# Refining a minibinder against a bacterial helix-turn-helix regulator

A tryptophan stands out on one helix of this target, a bacterial helix-turn-helix transcriptional regulator, amid leucines, alanines and several acidic side chains. A 90-residue helical minibinder was varied against this site, with each round's substitutions made on the best design so far, the baseline. All structures were modelled, and all binding outcomes are predictions from those models rather than measurements.

Target sequence: MPKEEILYDLAELFKVFGDSTRIKILWALDASEMCVCDIAALLNMSQSAISHQLRVLKQAKLVKNRKEGKVVYYSLDDDHVRQIFDQGLAHIYEGW

Starting binder: PRSVEELAERAAERIAERLPEEQRFPAMILLVIARSKMRRRGSDDLLDFLRELKREARRIAARYGDGGLGRLMRESIRKAIEIAEEVERE

Modelled complex:
């Protein structure tokens, strides 16, 4: 596997983390799965804006969804994503 | 308060007034989740809402260890419950 391709993929992944709105969404989903309306209410943003951000996160494989009836719930994609986010937050809060 | 929605709204206002900035978002996460569960259940019972808040708080707290982030999350959701209980009694 080319070493440079892996470096570029990793850099692109961290660029997706580098947005304050996406960090807030990930923090909320770290605590619990939520539908678009819950996230929108939490962040005081429109559902369309939240849906757009969730699409970006899903394409980056940071979140996944499931359907329950007519409602779509989002959660963190896997344990590795969760660990990356938890460690990032823990690092920030070490000095608090 | 006359409804779960009114209780949650007044609790959110009180959170914004009283909690340190860093605790507001974790506290609001708990309120939003519990309110959503009440809507799905079709319940407007204020005491059921308080029980749901406590149930969800235990679930959220279990996700975090004993470090600084865990302490922040646990303190924030504890204060959110205290505020909701105060608002319910008004």
């Amino acid at each position: 596997m080319p070493k440079e391709e892996i470096l570029y993929d990793l850099a692109e992944l961290f660029k997706v983390f580098g947005d304050s709105t996406r960090i807030k969404i990930l923090w909320a989903l770290d605590a619990s799965e939520m539908c678009v309306c819950d996230i929108a209410a939490l962040l005081n943003m429109s559902q369309s804006a939240i849906s757009h951000q969730l699409r970006v996160l899903k394409q980056a494989k940071l979140v996944k969804n499931r359907k329950e009836g007519k409602v779509v719930y989002y959660s963190l994609d896997d344990d590795h994503v969760r660990q990356i986010f938890d460690q990032g937050l823990a690092h920030i809060y070490e000095g608090w | 308060p006359r409804s779960v929605e009114e209780l949650a709204e007044r609790a959110a206002e009180r959170i914004a007034e009283r909690l340190p900035e860093e605790q507001r978002f974790p506290a609001m996460i708990l309120l939003v989740i519990a309110r959503s569960k009440m809507r799905r259940r079709g319940s407007d019972d204020l005491l059921d809402f308080l029980r749901e808040l406590k149930r969800e708080a235990r679930r959220i707290a279990a996700r975090y260890g004993d470090g600084g982030l865990g302490r922040l999350m646990r303190e924030s959701i504890r204060k959110a419950i205290e505020i909701a209980e105060e608002v319910e009694r008004e």

## Round 1: R59H, I60Q, L69F

Against the target, the R59H/I60Q/L69F variant was predicted to perform on par with the baseline, which was kept. On binder helix 3, H59 gave up a faint contact with target A31, while Q60 hydrogen-bonded to that residue's backbone. On helix 4, F69 lay against target L89 and Y93, as leucine had.

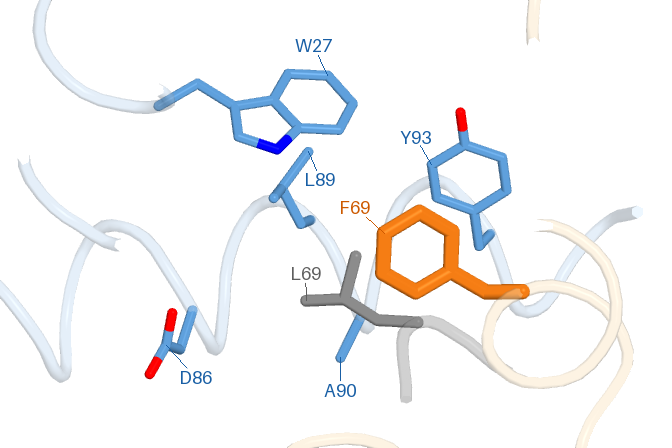
L69F near target L89 and Y93, with the old side chain gray, the new one orange and target residues blue. The close-ups each come from a single predicted structure, whose polar contacts are dashed; the discussion ignores those that don't recur across predictions.

## Round 2: A12M

With A12M in place, predicted binding rose, and this became the baseline. Neither side chain at this helix 1 position made lasting contact with the target here, so the contacts left the gain unexplained.

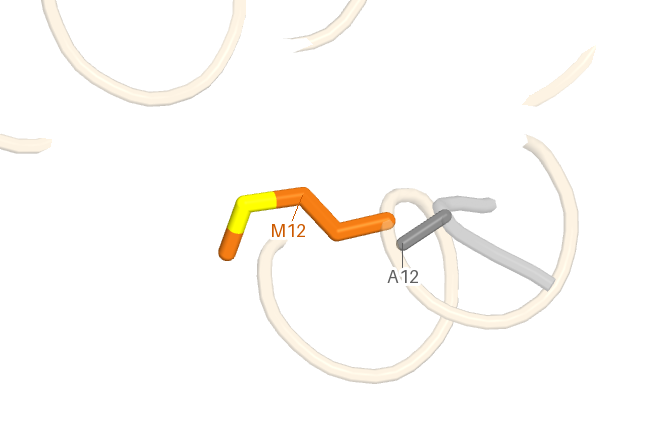
A12M, with no target residue close enough to draw.

## Round 3: P26Y, I33A, R35M

Following P26Y, I33A and R35M, all on helix 2, predicted binding was sharply reduced. Y26 rested against target W27, but A33 gave up isoleucine's packing across target A31, S32 and M34, and M35 could not keep arginine's salt bridge to target D38. The losses probably outweighed the new aromatic contact.

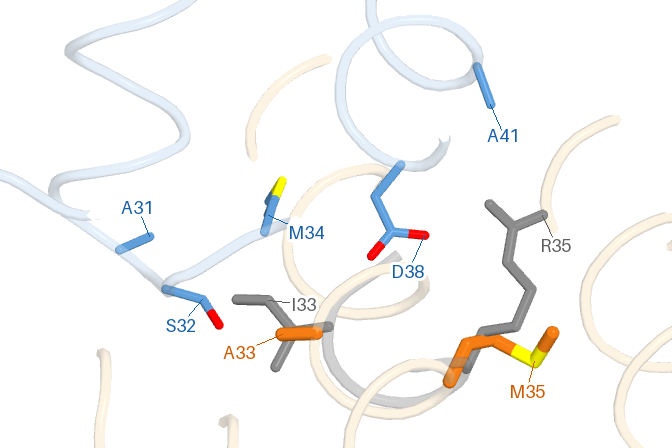
I33A and R35M near target A31, S32, M34 and D38.

## Round 4: R63K

Where R63K was made, computed affinity was roughly preserved, and the baseline stood. Arginine on helix 3 had paired with target D30 and D86. Lysine kept the D30 salt bridge and added a hydrogen bond to its backbone, apparently an even trade. Both lay near the like-charged target R82.

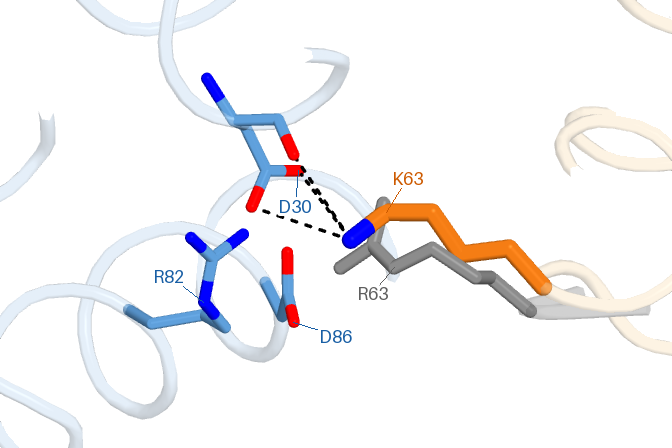
R63K beside target D30, R82 and D86.

## Round 5: M28A, I60L

M28A with I60L was flagged as a predicted affinity gain and carried forward. Binder position 28 only grazed target L42 before and after. L60 settled against target A31, where isoleucine had made no lasting contact. That added hydrophobic contact may have helped, though neither substitution was tested alone.

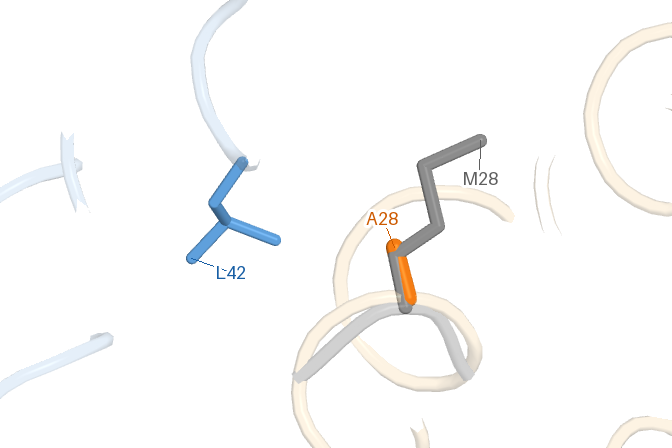
M28A near target L42.

## Round 6: F25L, E56Q, L69V

The F25L/E56Q/L69V variant was predicted to outperform the baseline and replaced it. L25, on helix 2, kept phenylalanine's contacts with target K24, W27 and L42 but not L43. V69 still met target L89 and Y93, and position 56 stayed off the interface. Binder I29 gained target A28 and binder Y64 hydrogen-bonded to target D30, while binder S36 lost its bond to target D38. The smaller side chains perhaps let the helices seat differently.

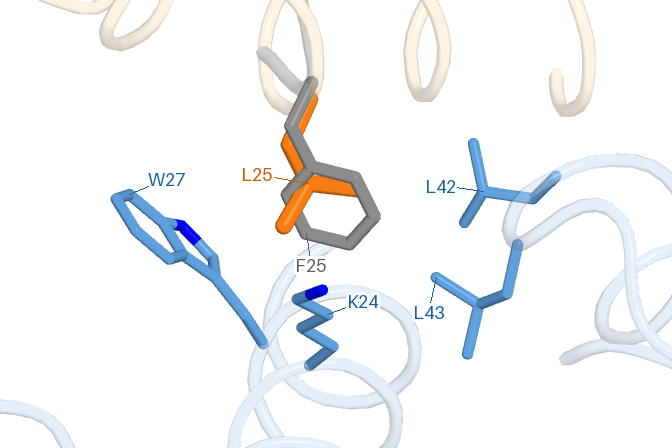
F25L among target K24, W27, L42 and L43.

## Round 7: L25H, L72A

With L25H and L72A in place, predicted binding fell. The more polar H25 lost contact with target K24. On helix 4, leucine had lain against target W27 and Y93, whereas A72 only brushed Y93. Both changes plausibly thinned the hydrophobic cover around the tryptophan.

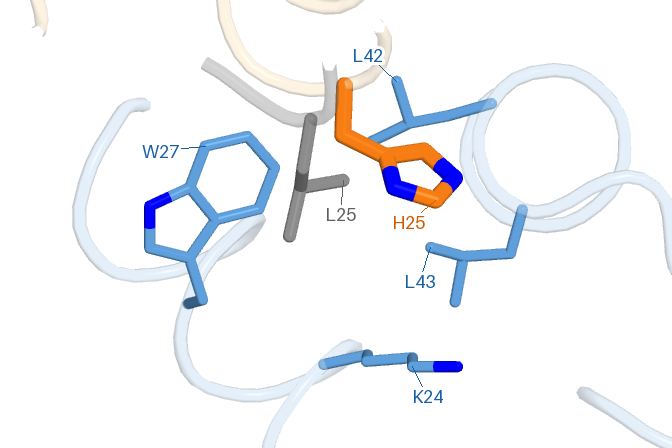
L25H among target K24, W27, L42 and L43.

## Round 8: E13Q, A28G, A62R, R63K

Following E13Q, A28G, A62R and R63K, predicted binding was enhanced, and all four entered the baseline. Positions 13 and 62 made no lasting target contact, and G28 still only grazed target L42. K63 exchanged the salt bridge to target D86 for packing and a backbone hydrogen bond at target D30. Since R63K alone had been neutral, the contacts offered no clear explanation.

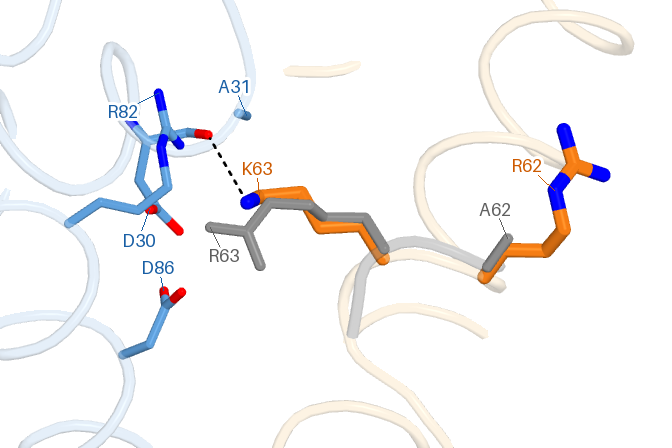
R63K and A62R near target D30, A31, R82 and D86.

## Round 9: I29A, V32E, G68A

Where I29A, V32E and G68A were made, computed affinity dropped steeply. On helix 2, A29 no longer reached target A28. Valine at 32 had fitted against target M34, D38 and L42; glutamate brought a negative charge beside D38, and binder R35 lost its salt bridge there. Repulsion was a likely contributor. A68, like glycine, only skimmed target Y93 and W96.

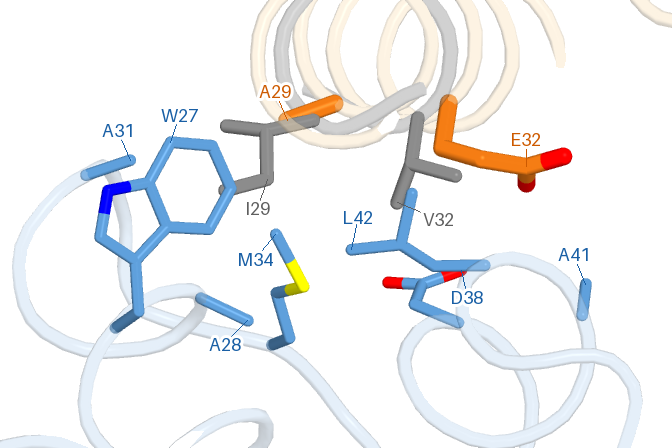
I29A and V32E near target W27, A28, M34, D38 and L42.

## Round 10: V32N, V69Q

V32N with V69Q was flagged as a large predicted affinity loss. N32 hydrogen-bonded to the backbone of target D38 but left target M34 and L42, and Q69 lost valine's packing against target Y93. Even uncharged polar groups seemed poor replacements for these hydrophobic side chains.

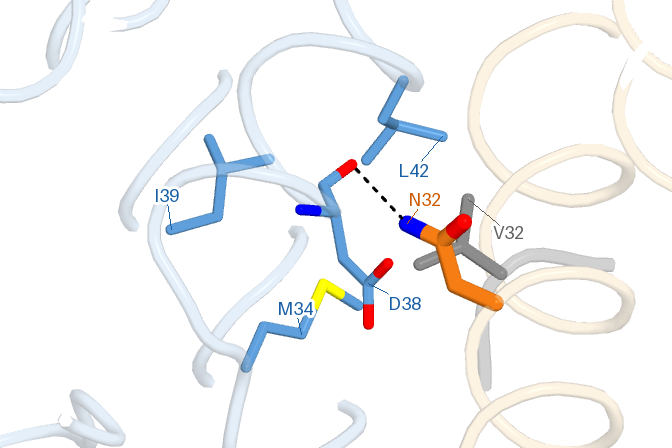
V32N near target M34, D38 and L42.

## Round 11: L25K, I29Q, V69E

The L25K/I29Q/V69E variant was predicted to perform far worse than the baseline. The original side chains had covered target K24, W27, A28, L42 and Y93. With charged or polar replacements, the binder could not be placed reliably, presumably because too little hydrophobic surface remained.

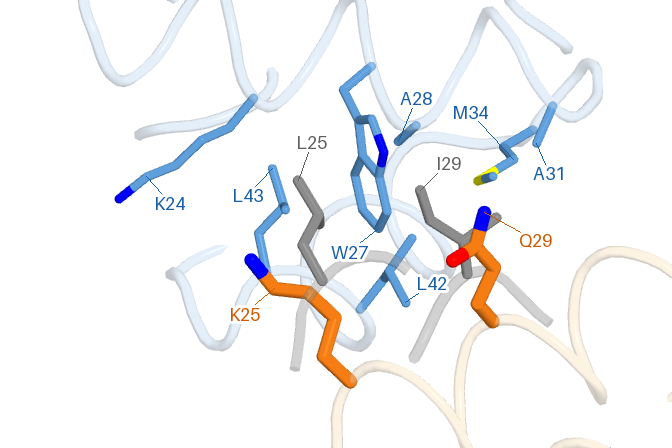
I29Q and L25K near target K24, W27, A28 and L42.

## Round 12: L25A, S36H, R39E, R40Q

With L25A, S36H, R39E and R40Q in place, predicted binding fell sharply. A25 retained only target W27. Farther along helix 2, E39 lost arginine's salt bridge to target D38, and Q40 lost those to target E33 and E68, along with its hold on target Y73. H36 hydrogen-bonded to E33, but removing positive charge from this acidic region probably cost more.

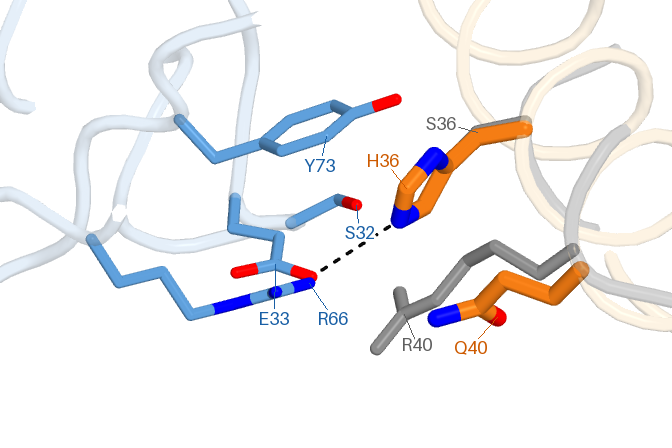
R40Q and S36H near target E33, R66 and Y73, with the old binder laid onto the new pose.

## Round 13: I29A, K63R, Y64R, G68Y

Following I29A, K63R, Y64R and G68Y, predicted binding was greatly reduced. R63 kept the salt bridge to target D30, R64 replaced tyrosine's hydrogen bond with salt bridges to target D30 and D86, and Y68 leaned on target Y93. However, A29 again lost target A28, and binder R71 lost its hydrogen bond to the backbone of target W96. The new contacts apparently could not compensate.

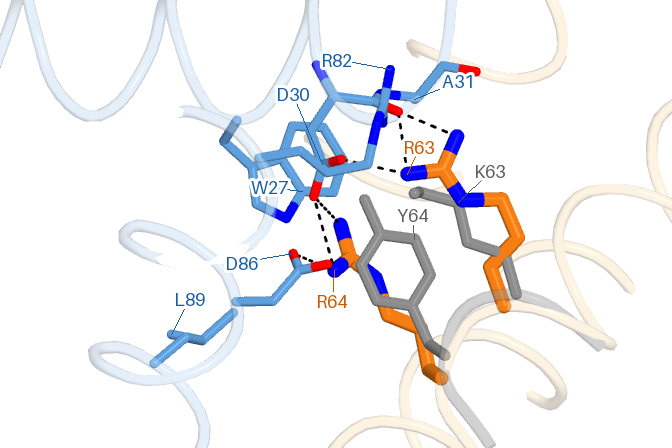
K63R and Y64R near target D30, R82 and D86.

## Round 14: S36E, V69Q, R71Q

Where S36E, V69Q and R71Q were made, computed affinity slid a long way. E36 hydrogen-bonded to target Y73 but sat near the like-charged target D38, and binder R39 and R40 lost salt bridges to target D38 and E68. Q69 still met target Y93, while Q71 let go of target W96. The added acid may have disturbed the charge pairing.

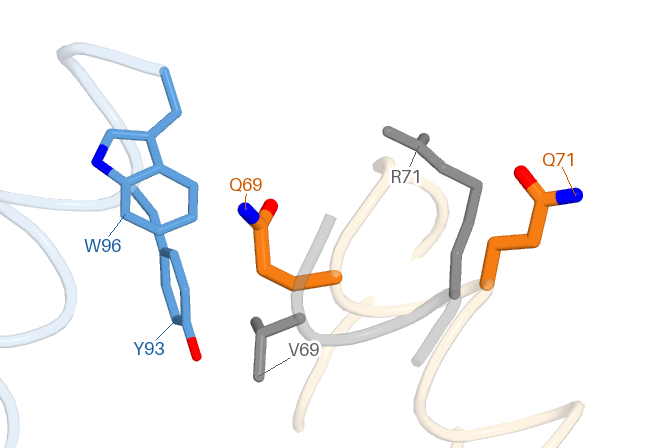
V69Q and R71Q near target Y93 and W96, with the old binder laid onto the new pose.

## Round 15: L25I, P26W, L60F

L25I, P26W and L60F together were flagged as a large predicted affinity loss. I25 lost target K24, W26 met target W27 as proline had, and F60 only brushed target A31. Binder K63 and Y64 lost their hydrogen bonds to target D30. All the replacements were hydrophobic, suggesting that shape mattered too.

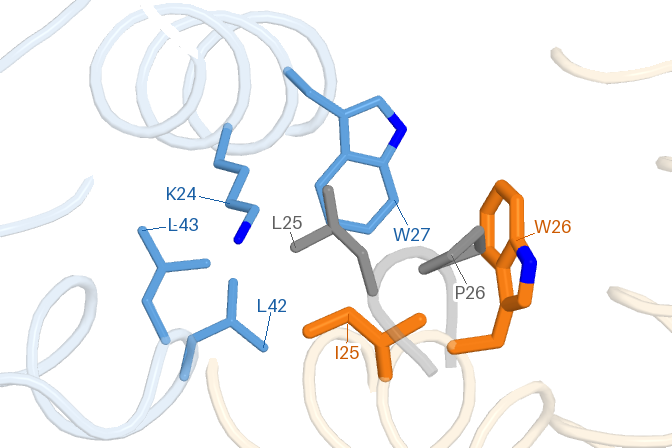
L25I and P26W near target K24, W27 and L42.

## Round 16: L25M, I33L, R59K, R71F

The L25M/I33L/R59K/R71F variant was predicted to bind far more weakly than the baseline. M25 extended to target L43, but L33 lost target A31. K59 and F71 gave up the arginines' hydrogen bonds to the backbones of target A31 and W96, and binder K63 lost its salt bridge to target D30. These polar losses may have outweighed methionine's reach.

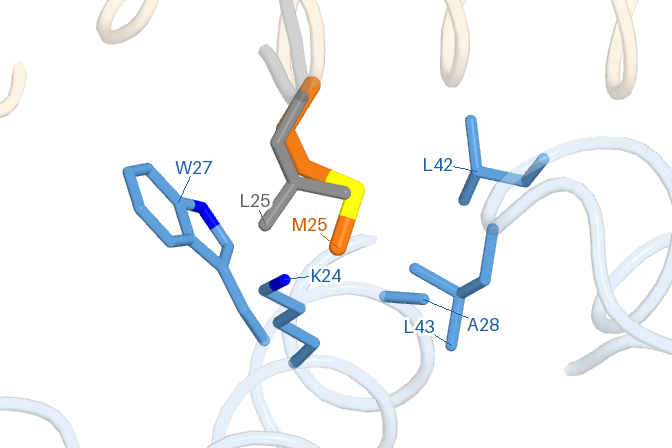
L25M among target K24, W27, L42 and L43.

## Round 17: Y64K, R71Y

With Y64K and R71Y in place, predicted binding fell steeply. Neither new side chain held the target, so the hydrogen bonds to target D30 and W96 disappeared, as did binder K63's salt bridge. A positive charge at 64 did not appear to stand in for tyrosine.

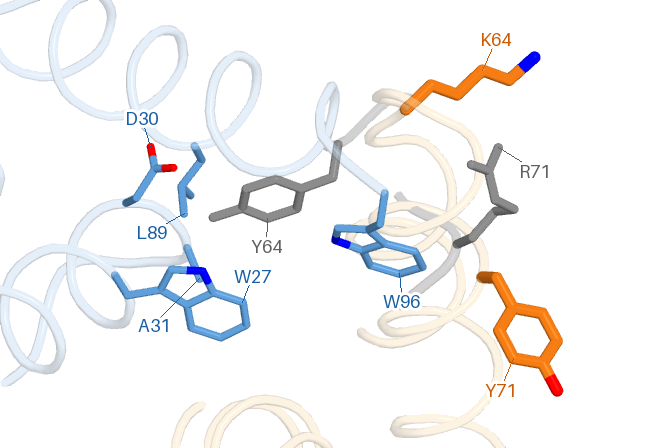
Y64K and R71Y near target D30 and W96.

## Round 18: I33P, Y64K

Following I33P and Y64K, predicted binding was severely reduced, and no reliable complex emerged. Isoleucine had covered target A31, S32 and M34, and tyrosine had bonded to target D30. Proline lacks a backbone amide hydrogen and may also have distorted helix 2.

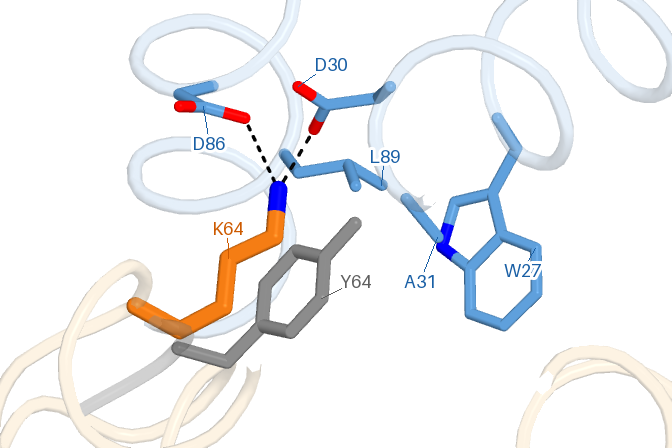
Y64K near target W27, D30 and D86.

## What the predictions favor

The best design came from round 8 and carried A12M, E13Q, F25L, M28G, E56Q, I60L, A62R, R63K and L69V. It was predicted to bind far better than the start, with a confidently modelled interface in which binder M12 rested against target A41.

Final binder: PRSVEELAERAMQRIAERLPEEQRLPAGILLVIARSKMRRRGSDDLLDFLRELKRQARRLARKYGDGGVGRLMRESIRKAIEIAEEVERE

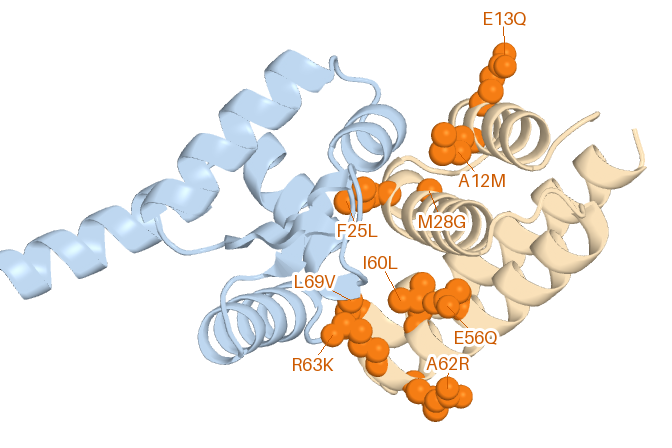
The final complex, with the target pale blue, the binder pale orange and side chains that differ from the start as orange spheres.

Most substitutions came in groups, so preferences at single positions remain inferences. The predictions favor a hydrophobic stripe on binder helix 2, with L25, I29, V32 and I33 covering target W27, A28, A31, M34 and L42. They also favor leucine at 60 against target A31, and nonpolar side chains at 69 and 72 against target Y93.

Around that core, the models favor arginines at binder 35, 39 and 40 facing target D38, E33 and E68. Target D30 suits lysine or arginine at 63 and tyrosine at 64, while arginines at 59 and 71 reach the backbones of target A31 and W96.

They argue against polar residues or alanine in the hydrophobic core, acids near target D38, proline at 33, and exchanging the interface arginines wholesale. Larger aromatic side chains brought no predicted gain in any combination tried.